The starting design is a 75-residue minibinder that lays two helices against the strands and adjoining loops of its target, ureidoglycolate hydrolase from an Actinomycetes bacterium. All structures and binding effects here come from computation rather than measurement.

Target sequence: MSKSEHPMPVIPIQPFTEEAWSPFGWVPVDDSDDRDGEHRLHFDLDDAHVNIISHSTDELPTSSEGFLCEKFFRHATHTQVLMSLDNSCVVGVAPPNTDFSQSNSIETVRAFCLRPLEPVVLFQGTWHWGPYPSDEEEVRLFNVQGHGFAGDNEMADLASLGLVLRFAFALS

Starting binder: MSPELKAYWKAKKKEFKDKIIQLIKDYNQALDDADDNGGSDDDKREIRKFYGQELHDATQDFIKIKNAVAREAAQ

The predicted pose of the binder on its target:
């Protein structure tokens, strides 16, 4: 197995679309949509944890040119609903089958800007990090995940593999 | 979008946000009450199930409204 040090790769932050999101999860649709029921929330023992999570610009690594991502987390046993309440935010994601020990793994990583009151769902096992506040100093999100999340929170430590990603908006 | 539709949509967003925040407050209060009364892990799991369903239902209702507004705006 070969190892290499990479420069800090830049992943562009893209506008959210359902098509672009589809490797990572889905968006809720109303019951008149033919797609209703194609995907279902899953929590072990039907035991969901519901809260509001918050992040501030003081808490997450940033630079003047973007948002630094040193790790990803995933939940193998449950889905997760996220919806920003007031402010836009940035989330980094990778598909559930991503193996970060592979040199080409960062090709699967995407970053999205999520708008307030537009919910998204992560598949079981979707790698994620953030959400970072993007237009204010703080973002608060409605969050639903499995109650056992503390015991089901697998980490990929990119920094230990010599890798730090940067999520960045297009140049202004 | 007409001024009337804009005002309707703004009001519905606020109603939904207020409802989600209130449901989470009620949820946390129910968990605190269970702890104060010596509630079991099973008691608390039932509280989480109940409020999880309430929040799911509120979100589904809001998505219906959002989609209806989008359809009206496109006409």
């Amino acid at each position: 197995m070969s190892k290499s040090e990479h420069p800090m790769p830049v992943i562009p932050i893209q506008p959210f679309t359902e098509e672009a999101w589809s490797p990572f999860g889905w968006v809720p649709v109303d019951d008149s949509d033919d797609r209703d029921g194609e995907h279902r929330l899953h929590f072990d023992l039907d035991d969901a944890h519901v809260n509001i999570i918050s992040h501030s610009t003081d808490e997450l690594p940033t630079s003047s040119e973007g948002f630094l991502c040193e790790k990803f987390f995933r939940h193998a046993t449950h889905t997760q609903v996220l919806m920003s309440l007031d402010n836009s935010c940035v989330v980094g994601v990778a598909p559930p089958n991503t193996d970060f020990s592979q040199s080409n793994s960062i090709e699967t990583v995407r970053a999205f800007c999520l708008r307030p009151l537009e919910p998204v769902v992560l598949f079981q096992g979707t790698w994620h990090w953030g959400p970072y506040p993007s237009d204010e100093e703080e973002v608060r999100l409605f969050n639903v995940q499995g109650h056992g999340f503390a015991g089901d929170n697998e980490m990929a430590d990119l920094a230990s593999l010599g890798l730090v990603l940067r999520f960045a908006f297009a140049l202004s | 979008m007409s001024p009337e539709l804009k005002a309707y949509w703004k009001a519905k967003k606020k109603e939904f946000k207020d409802k989600i925040i209130q449901l989470i407050k009620d949820y946390n209060q129910a968990l605190d009450d269970a702890d104060d009364n010596g509630g079991s892990d099973d008691d608390k799991r039932e509280i989480r199930k109940f409020y999880g369903q309430e929040l799911h239902d509120a979100t589904q209702d809001f998505i219906k409204i959002k989609n209806a507004v989008a359809r009206e705006a496109a006409q």

On helix 1, binder F16, I20 and I24 cover a largely hydrophobic patch that includes target V50, I52, M83 and F142. Helix 2 adds L55 to that patch, sets I63 against the target's P28–D30 loop, and pairs R48 and K64 with target aspartates. Each design is made from the best one so far, called the parent, and changes always refer to binder residues.

## Design 1: positions 20 and 24

I20->Y + I24->A alters two isoleucines that touch target F142, with I24 also meeting target V50, N51 and I52. Set against the parent, predicted binding is inferior. No reliable pose emerges, but tyrosine may crowd the patch while alanine leaves part of it uncovered.

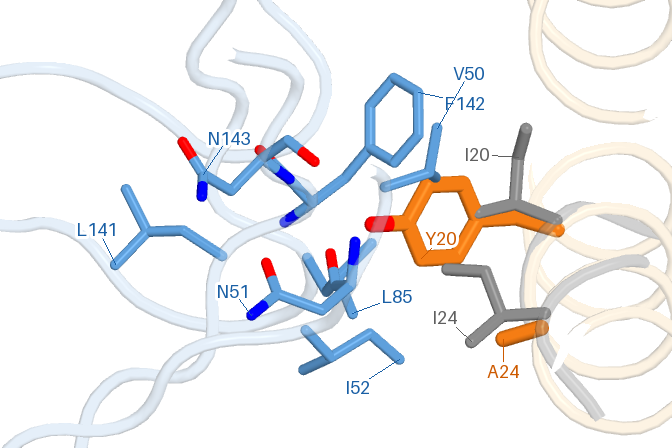
I20->Y + I24->A on the parent's pose near target V50, I52 and F142, with old side chains gray, new ones orange and target residues blue. The close-ups each come from a single predicted structure, whose polar contacts are dashed; the description keeps to bonds found in a majority of the models.

## Design 2: positions 55 and 63

Binder L55 rests on target V50 and F142, and binder I63 on target P28, V29 and D30. After L55->D + I63->R, the binder is predicted to hold on more loosely. Its placement is uncertain, though putting charges at two packing positions probably carries a desolvation cost.

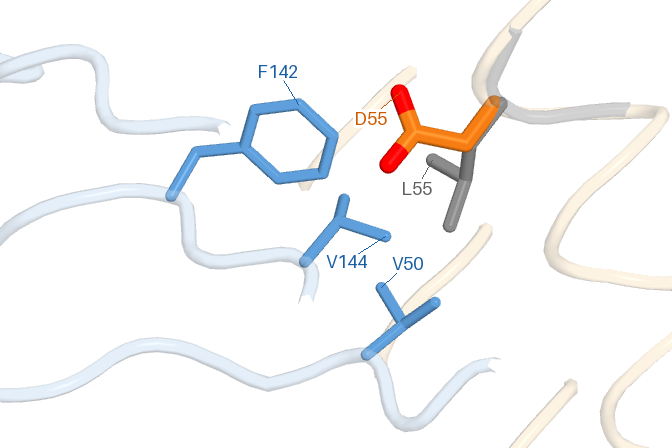
L55->D on the parent's pose, beside target V50, F142 and V144.

## Design 3: positions 20, 60 and 63

Binder I20 contacts target F142, while Q60 grazes target V29 and I63 lies along the same loop. With I20->M + Q60->W + I63->N in place, modelled binding is weaker. There is no dependable pose to read, but losing both isoleucines plausibly costs hydrophobic packing.

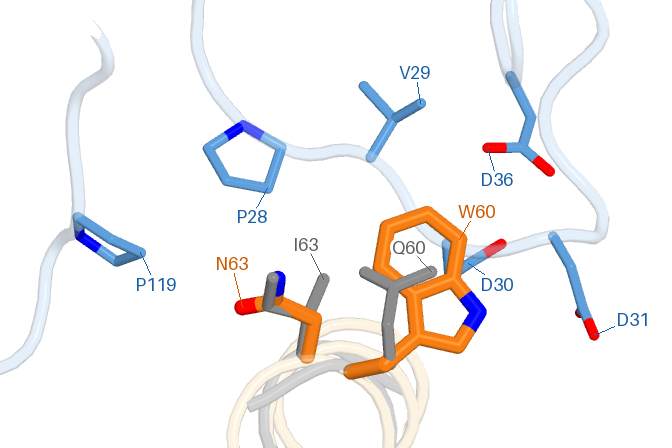
Q60->W + I63->N on the parent's pose, along target P28, V29 and D30.

## Design 4: positions 56, 60 and 64

Binder H56 has no steady partner and Q60 makes little contact, but K64 lies on target D30 and forms a salt bridge with D31. For H56->R + Q60->G + K64->L, binding is expected to fall. The complex is poorly defined. Leucine cannot keep the salt bridge, and glycine may loosen the helix.

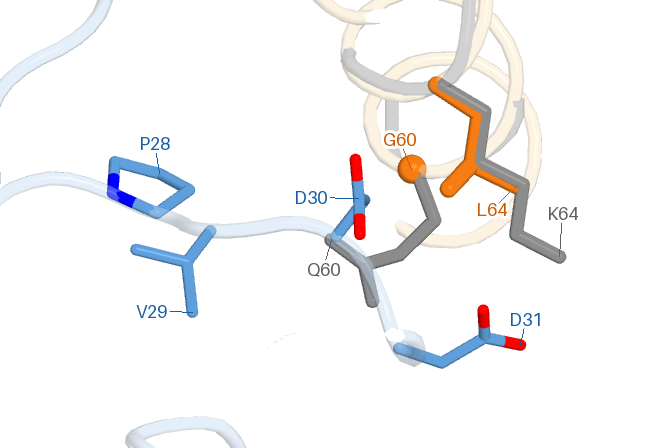
Q60->G + K64->L on the parent's pose, near target V29, D30 and D31.

## Design 5: positions 17 and 52

K17->N + G52->Y replaces a lysine paired with target D86 and a glycine with no lasting contact. Predicted affinity turns out lower, with no trustworthy pose. The lost charge pair could be responsible, as could the fit of the tyrosine.

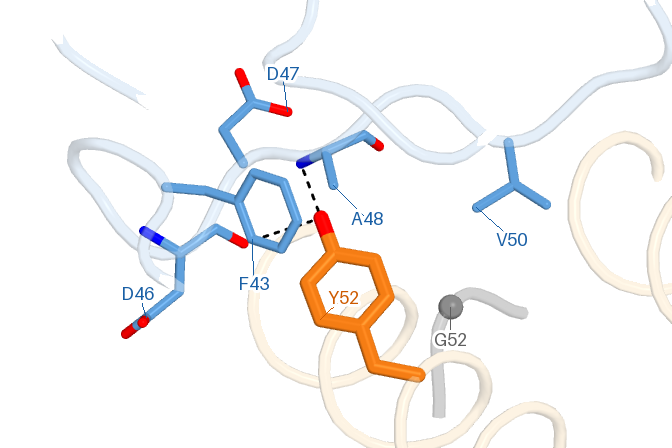
G52->Y near target F43, D46 and A48.

## Design 6: positions 45, 49 and 55

Binder R45 brushes target L45 and D47, binder K49 is unengaged, and L55 sits on target V50 and F142. The R45->M + K49->N + L55->E design is computed to bind less well than the parent. Its pose is unresolved, but this is again an acid at position 55, suggesting that the hydrophobic patch tolerates a carboxylate poorly.

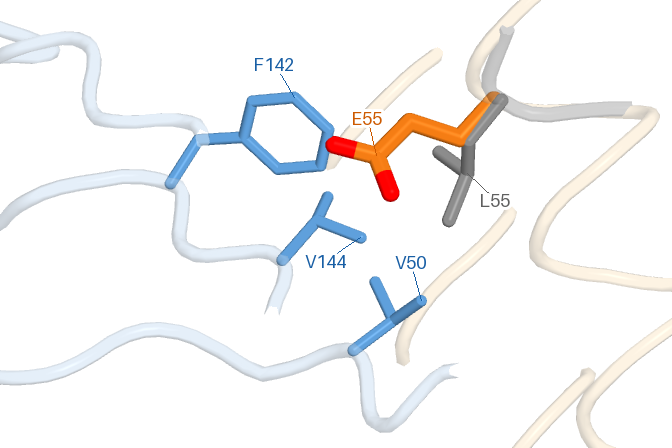
L55->E on the parent's pose, beside target V50, F142 and V144.

## Design 7: positions 45 and 64

R45->Y + K64->R changes the lightly engaged arginine and the lysine paired with target D31. The modelled hold on the target is looser. Arginine keeps the charge at 64, and without a credible pose the contacts offer no explanation.

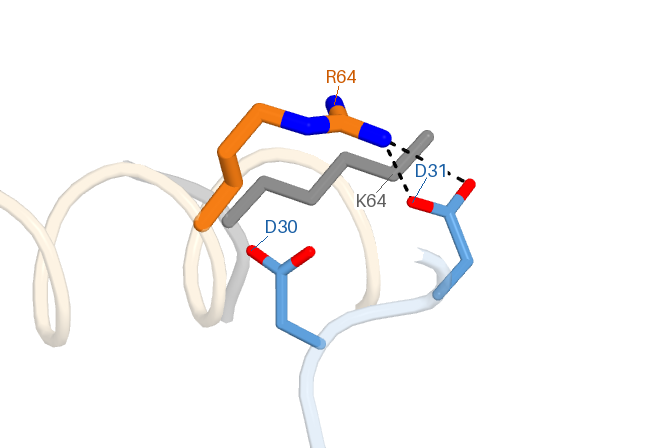
K64->R beside target D30 and D31.

## Design 8: positions 59 and 67

Binder T59 just reaches target F142, and N67 hydrogen-bonds to target D30. With T59->I + N67->S, predicted binding is weaker. The binder cannot be placed reliably. Serine may be too short to keep the hydrogen bond, but the two changes cannot be separated here.

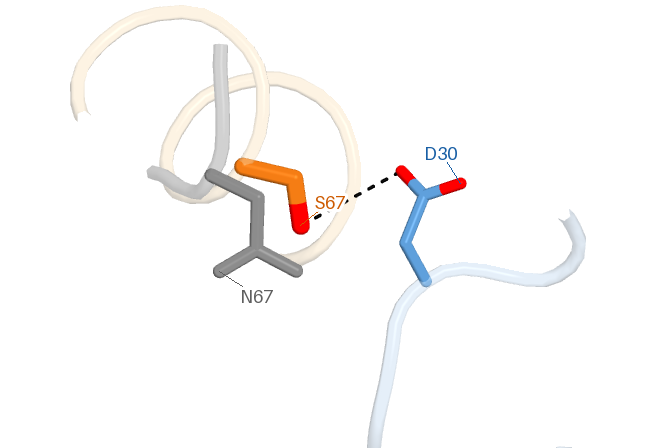
N67->S beside target D30.

## Design 9: positions 27, 45 and 64

Binder Y27 skims target A48, H49 and V50, binder R45 is marginal, and K64 pairs with target D31. For Y27->F + R45->H + K64->H, binding is expected to drop. No clear pose results, though histidine, mostly uncharged at neutral pH, is probably a poor substitute beside the target's aspartates.

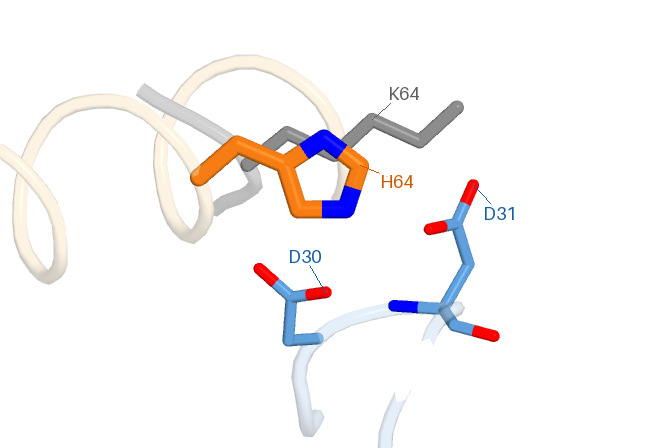
K64->H beside target D30 and D31.

## Design 10: positions 13 and 20

Binder K13 leans on target L117, and I20 on target F142. Computed affinity following K13->D + I20->Y is lower, so the starting design remains the parent. The geometry is uncertain, but tyrosine may again be too bulky, and aspartate lacks lysine's long aliphatic stem.

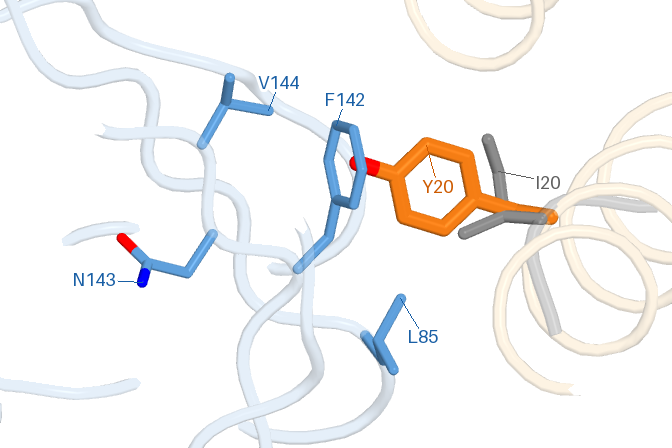
I20->Y on the parent's pose, near target L85, F142 and V144.

## Design 11: positions 24 and 49

I24->V + K49->E shortens the isoleucine on target V50, N51, I52 and F142 and reverses a charge that has no steady partner. Predicted binding is far superior, and this becomes the parent.

V24 keeps those contacts except target I52. Binder I21 now meets target I52 and L85, and binder I20 reaches target M83, although R48 loses its salt bridge to target D47 and its packing against H147. Valine may let helix 1 settle closer while still covering the patch. E49 finds no stable contact, but an indirect contribution cannot be excluded.

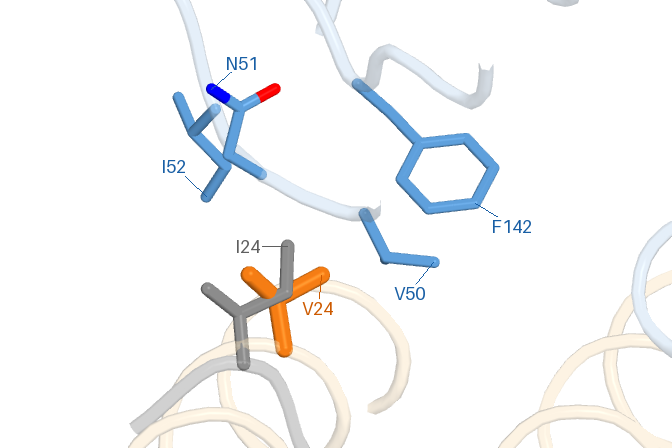
I24->V against target V50, N51, I52 and F142.

## Design 12: positions 16, 24 and 63

Binder F16 touches target M83 and L117, V24 sits on the target's strands, and I63 on its P28–D30 loop. After F16->W + V24->M + I63->R, the binder is predicted to hold far more loosely. No convincing pose remains, perhaps because larger side chains disturb the fit of both helices.

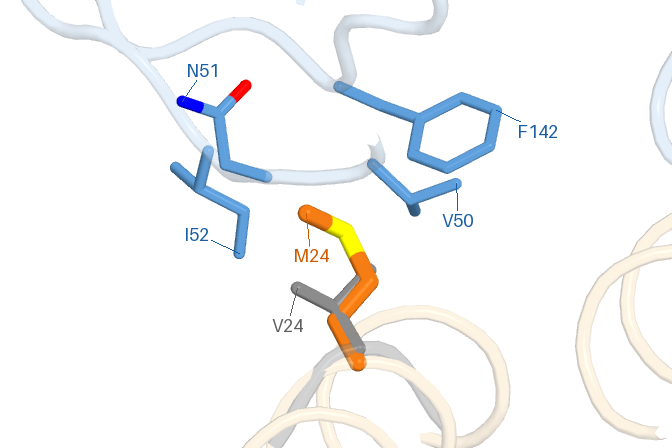
V24->M on the parent's pose, against target V50, N51, I52 and F142.

## Design 13: positions 52, 59 and 60

In the parent, G52 and T59 lack steady contacts, while Q60 touches target D30 and hydrogen-bonds to the backbone of V29 and D31. With G52->H + T59->I + Q60->L in place, modelled binding is stronger, and all three are carried forward.

H52 meets target F43, I59 meets target L41 and F142, and binder H56 also picks up L41. L60 stays on target D30 without the hydrogen bonds, so the added packing seems to outweigh their loss. T59->I also appears in the weaker design 8, so the accompanying changes or the parent evidently matter.

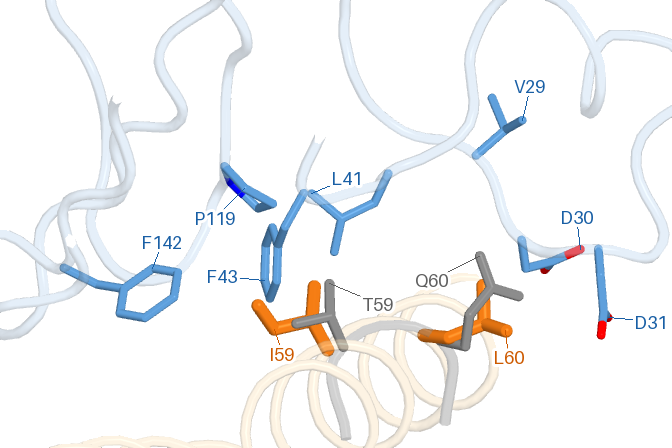
T59->I + Q60->L near target D30, L41 and F142.

## Design 14: positions 21, 62 and 64

Binder I21 contacts target I52 and L85, binder F62 covers target L117, and K64 pairs with target D31. For I21->L + F62->T + K64->E, binding is expected to fall sharply. The pose is unreliable, but glutamate would probably repel target D30 and D31, and threonine offers much less surface than phenylalanine. The leucine's share is unknown.

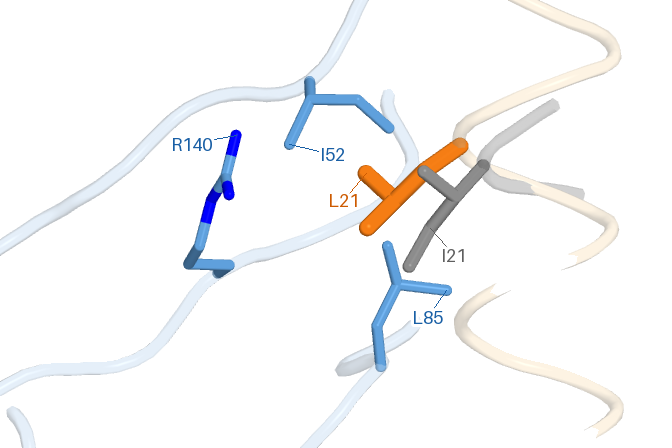
I21->L near target I52, L85 and R140.

## Design 15: positions 55, 56 and 60

Binder L55 lies on target F43 and F142, H56 touches target L41 and bonds to its backbone, and L60 rests on target D30. Predicted affinity following L55->A + H56->Y + L60->Q is higher, making this the parent.

A55 still touches target F142. Y56 hydrogen-bonds to target W26 and lies against P28 and L41, while the restored Q60 bonds to target D36 and the V29 backbone. Binder Y27 gains a hydrogen bond to target H49, though some contacts go, including binder N28's bond to the target V50 backbone. The small, nonpolar alanine may give the helices room to form these new bonds.

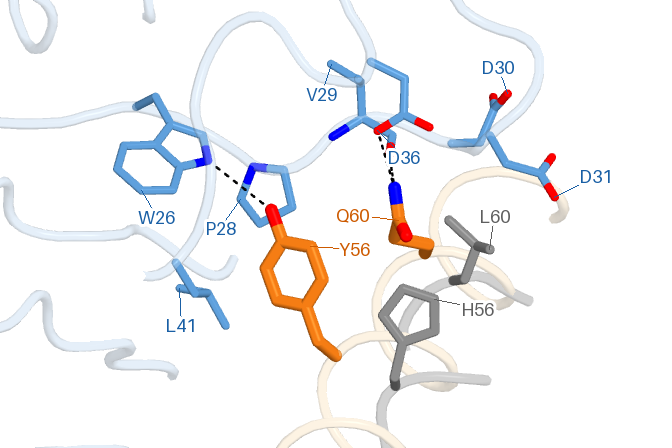
H56->Y + L60->Q near target W26, P28, V29, D36 and L41.

## Design 16: positions 45, 48 and 60

Binder R45 bonds to the target L45 backbone, R48 pairs with target D47, and Q60 bonds to target V29 and D36. Against the parent, R45->K + R48->Y + Q60->M is computed to be inferior.

K45 takes over the salt bridge, Y48 rests on target D47 and H147, and M60 on target D30 and L41. New hydrogen bonds from binder H52 and Y56 apparently do not compensate for those lost at 45 and 60, or for binder I21 leaving target I52.

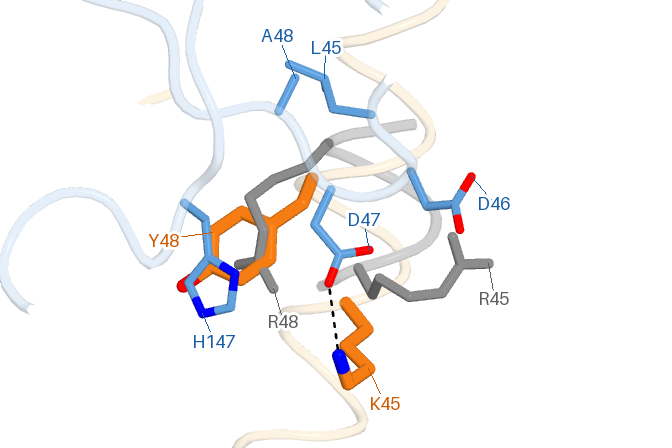
R45->K + R48->Y near target L45, D47 and H147.

## Design 17: positions 13, 45 and 63

Binder K13 lies on target L117, R45 engages target L45 and D47, and I63 covers the target's P28–D30 loop. After K13->V + R45->Y + I63->F, the predicted hold is far looser.

V13 scarcely reaches target L117, and binder I21 loses target I52. Yet Y45 keeps the backbone hydrogen bond, and F63 extends to target V27 and P119. The ring might wedge the binder out of position, but the contacts do not explain so large a loss.

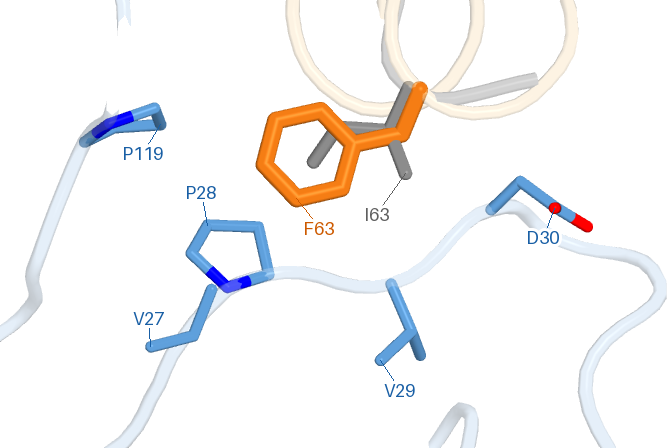
I63->F against target V27, P28, V29, D30 and P119.

## What the predictions favor

The best overall is design 15, predicted to bind far better than the start. It carries I24->V + K49->E + G52->H + L55->A + H56->Y + T59->I.

Final binder: MSPELKAYWKAKKKEFKDKIIQLVKDYNQALDDADDNGGSDDDKREIREFYHQEAYDAIQDFIKIKNAVAREAAQ

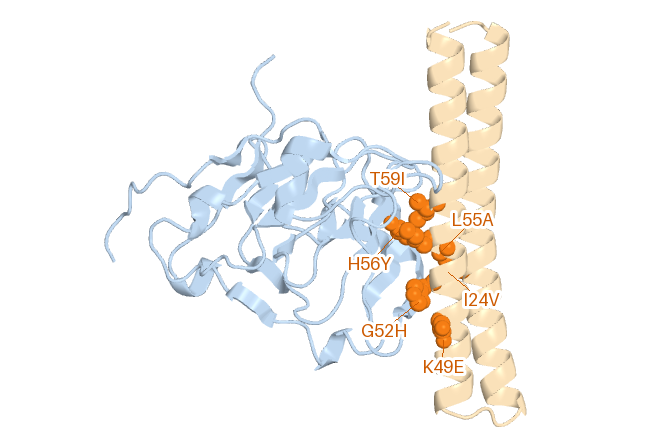
The final complex, with the target pale blue, the binder pale orange and side chains that differ from the start as orange spheres.

No change is tested alone, so these preferences are inferred from combinations. On helix 1, the predictions favor closely fitted hydrophobic residues: F16, I20, I21 and a compact V24 over target I52, M83, L117 and F142. Flanking them, binder K13 lies on target L117, K17 pairs with target D86, and Y27 bonds to target H49.

On helix 2, they favor H52 against target F43, a nonpolar residue at 55, where alanine suffices, and isoleucines at 59 and 63 by target P28. Hydrogen bonds come from binder Y56, Q60 and N67, while R45, R48, K64 and K66 supply positive charge to the target's acidic loops.

The predictions argue against acids at binder 55, larger side chains at 20 and 24, polar or aromatic replacements for I63, and giving up R45 or K64.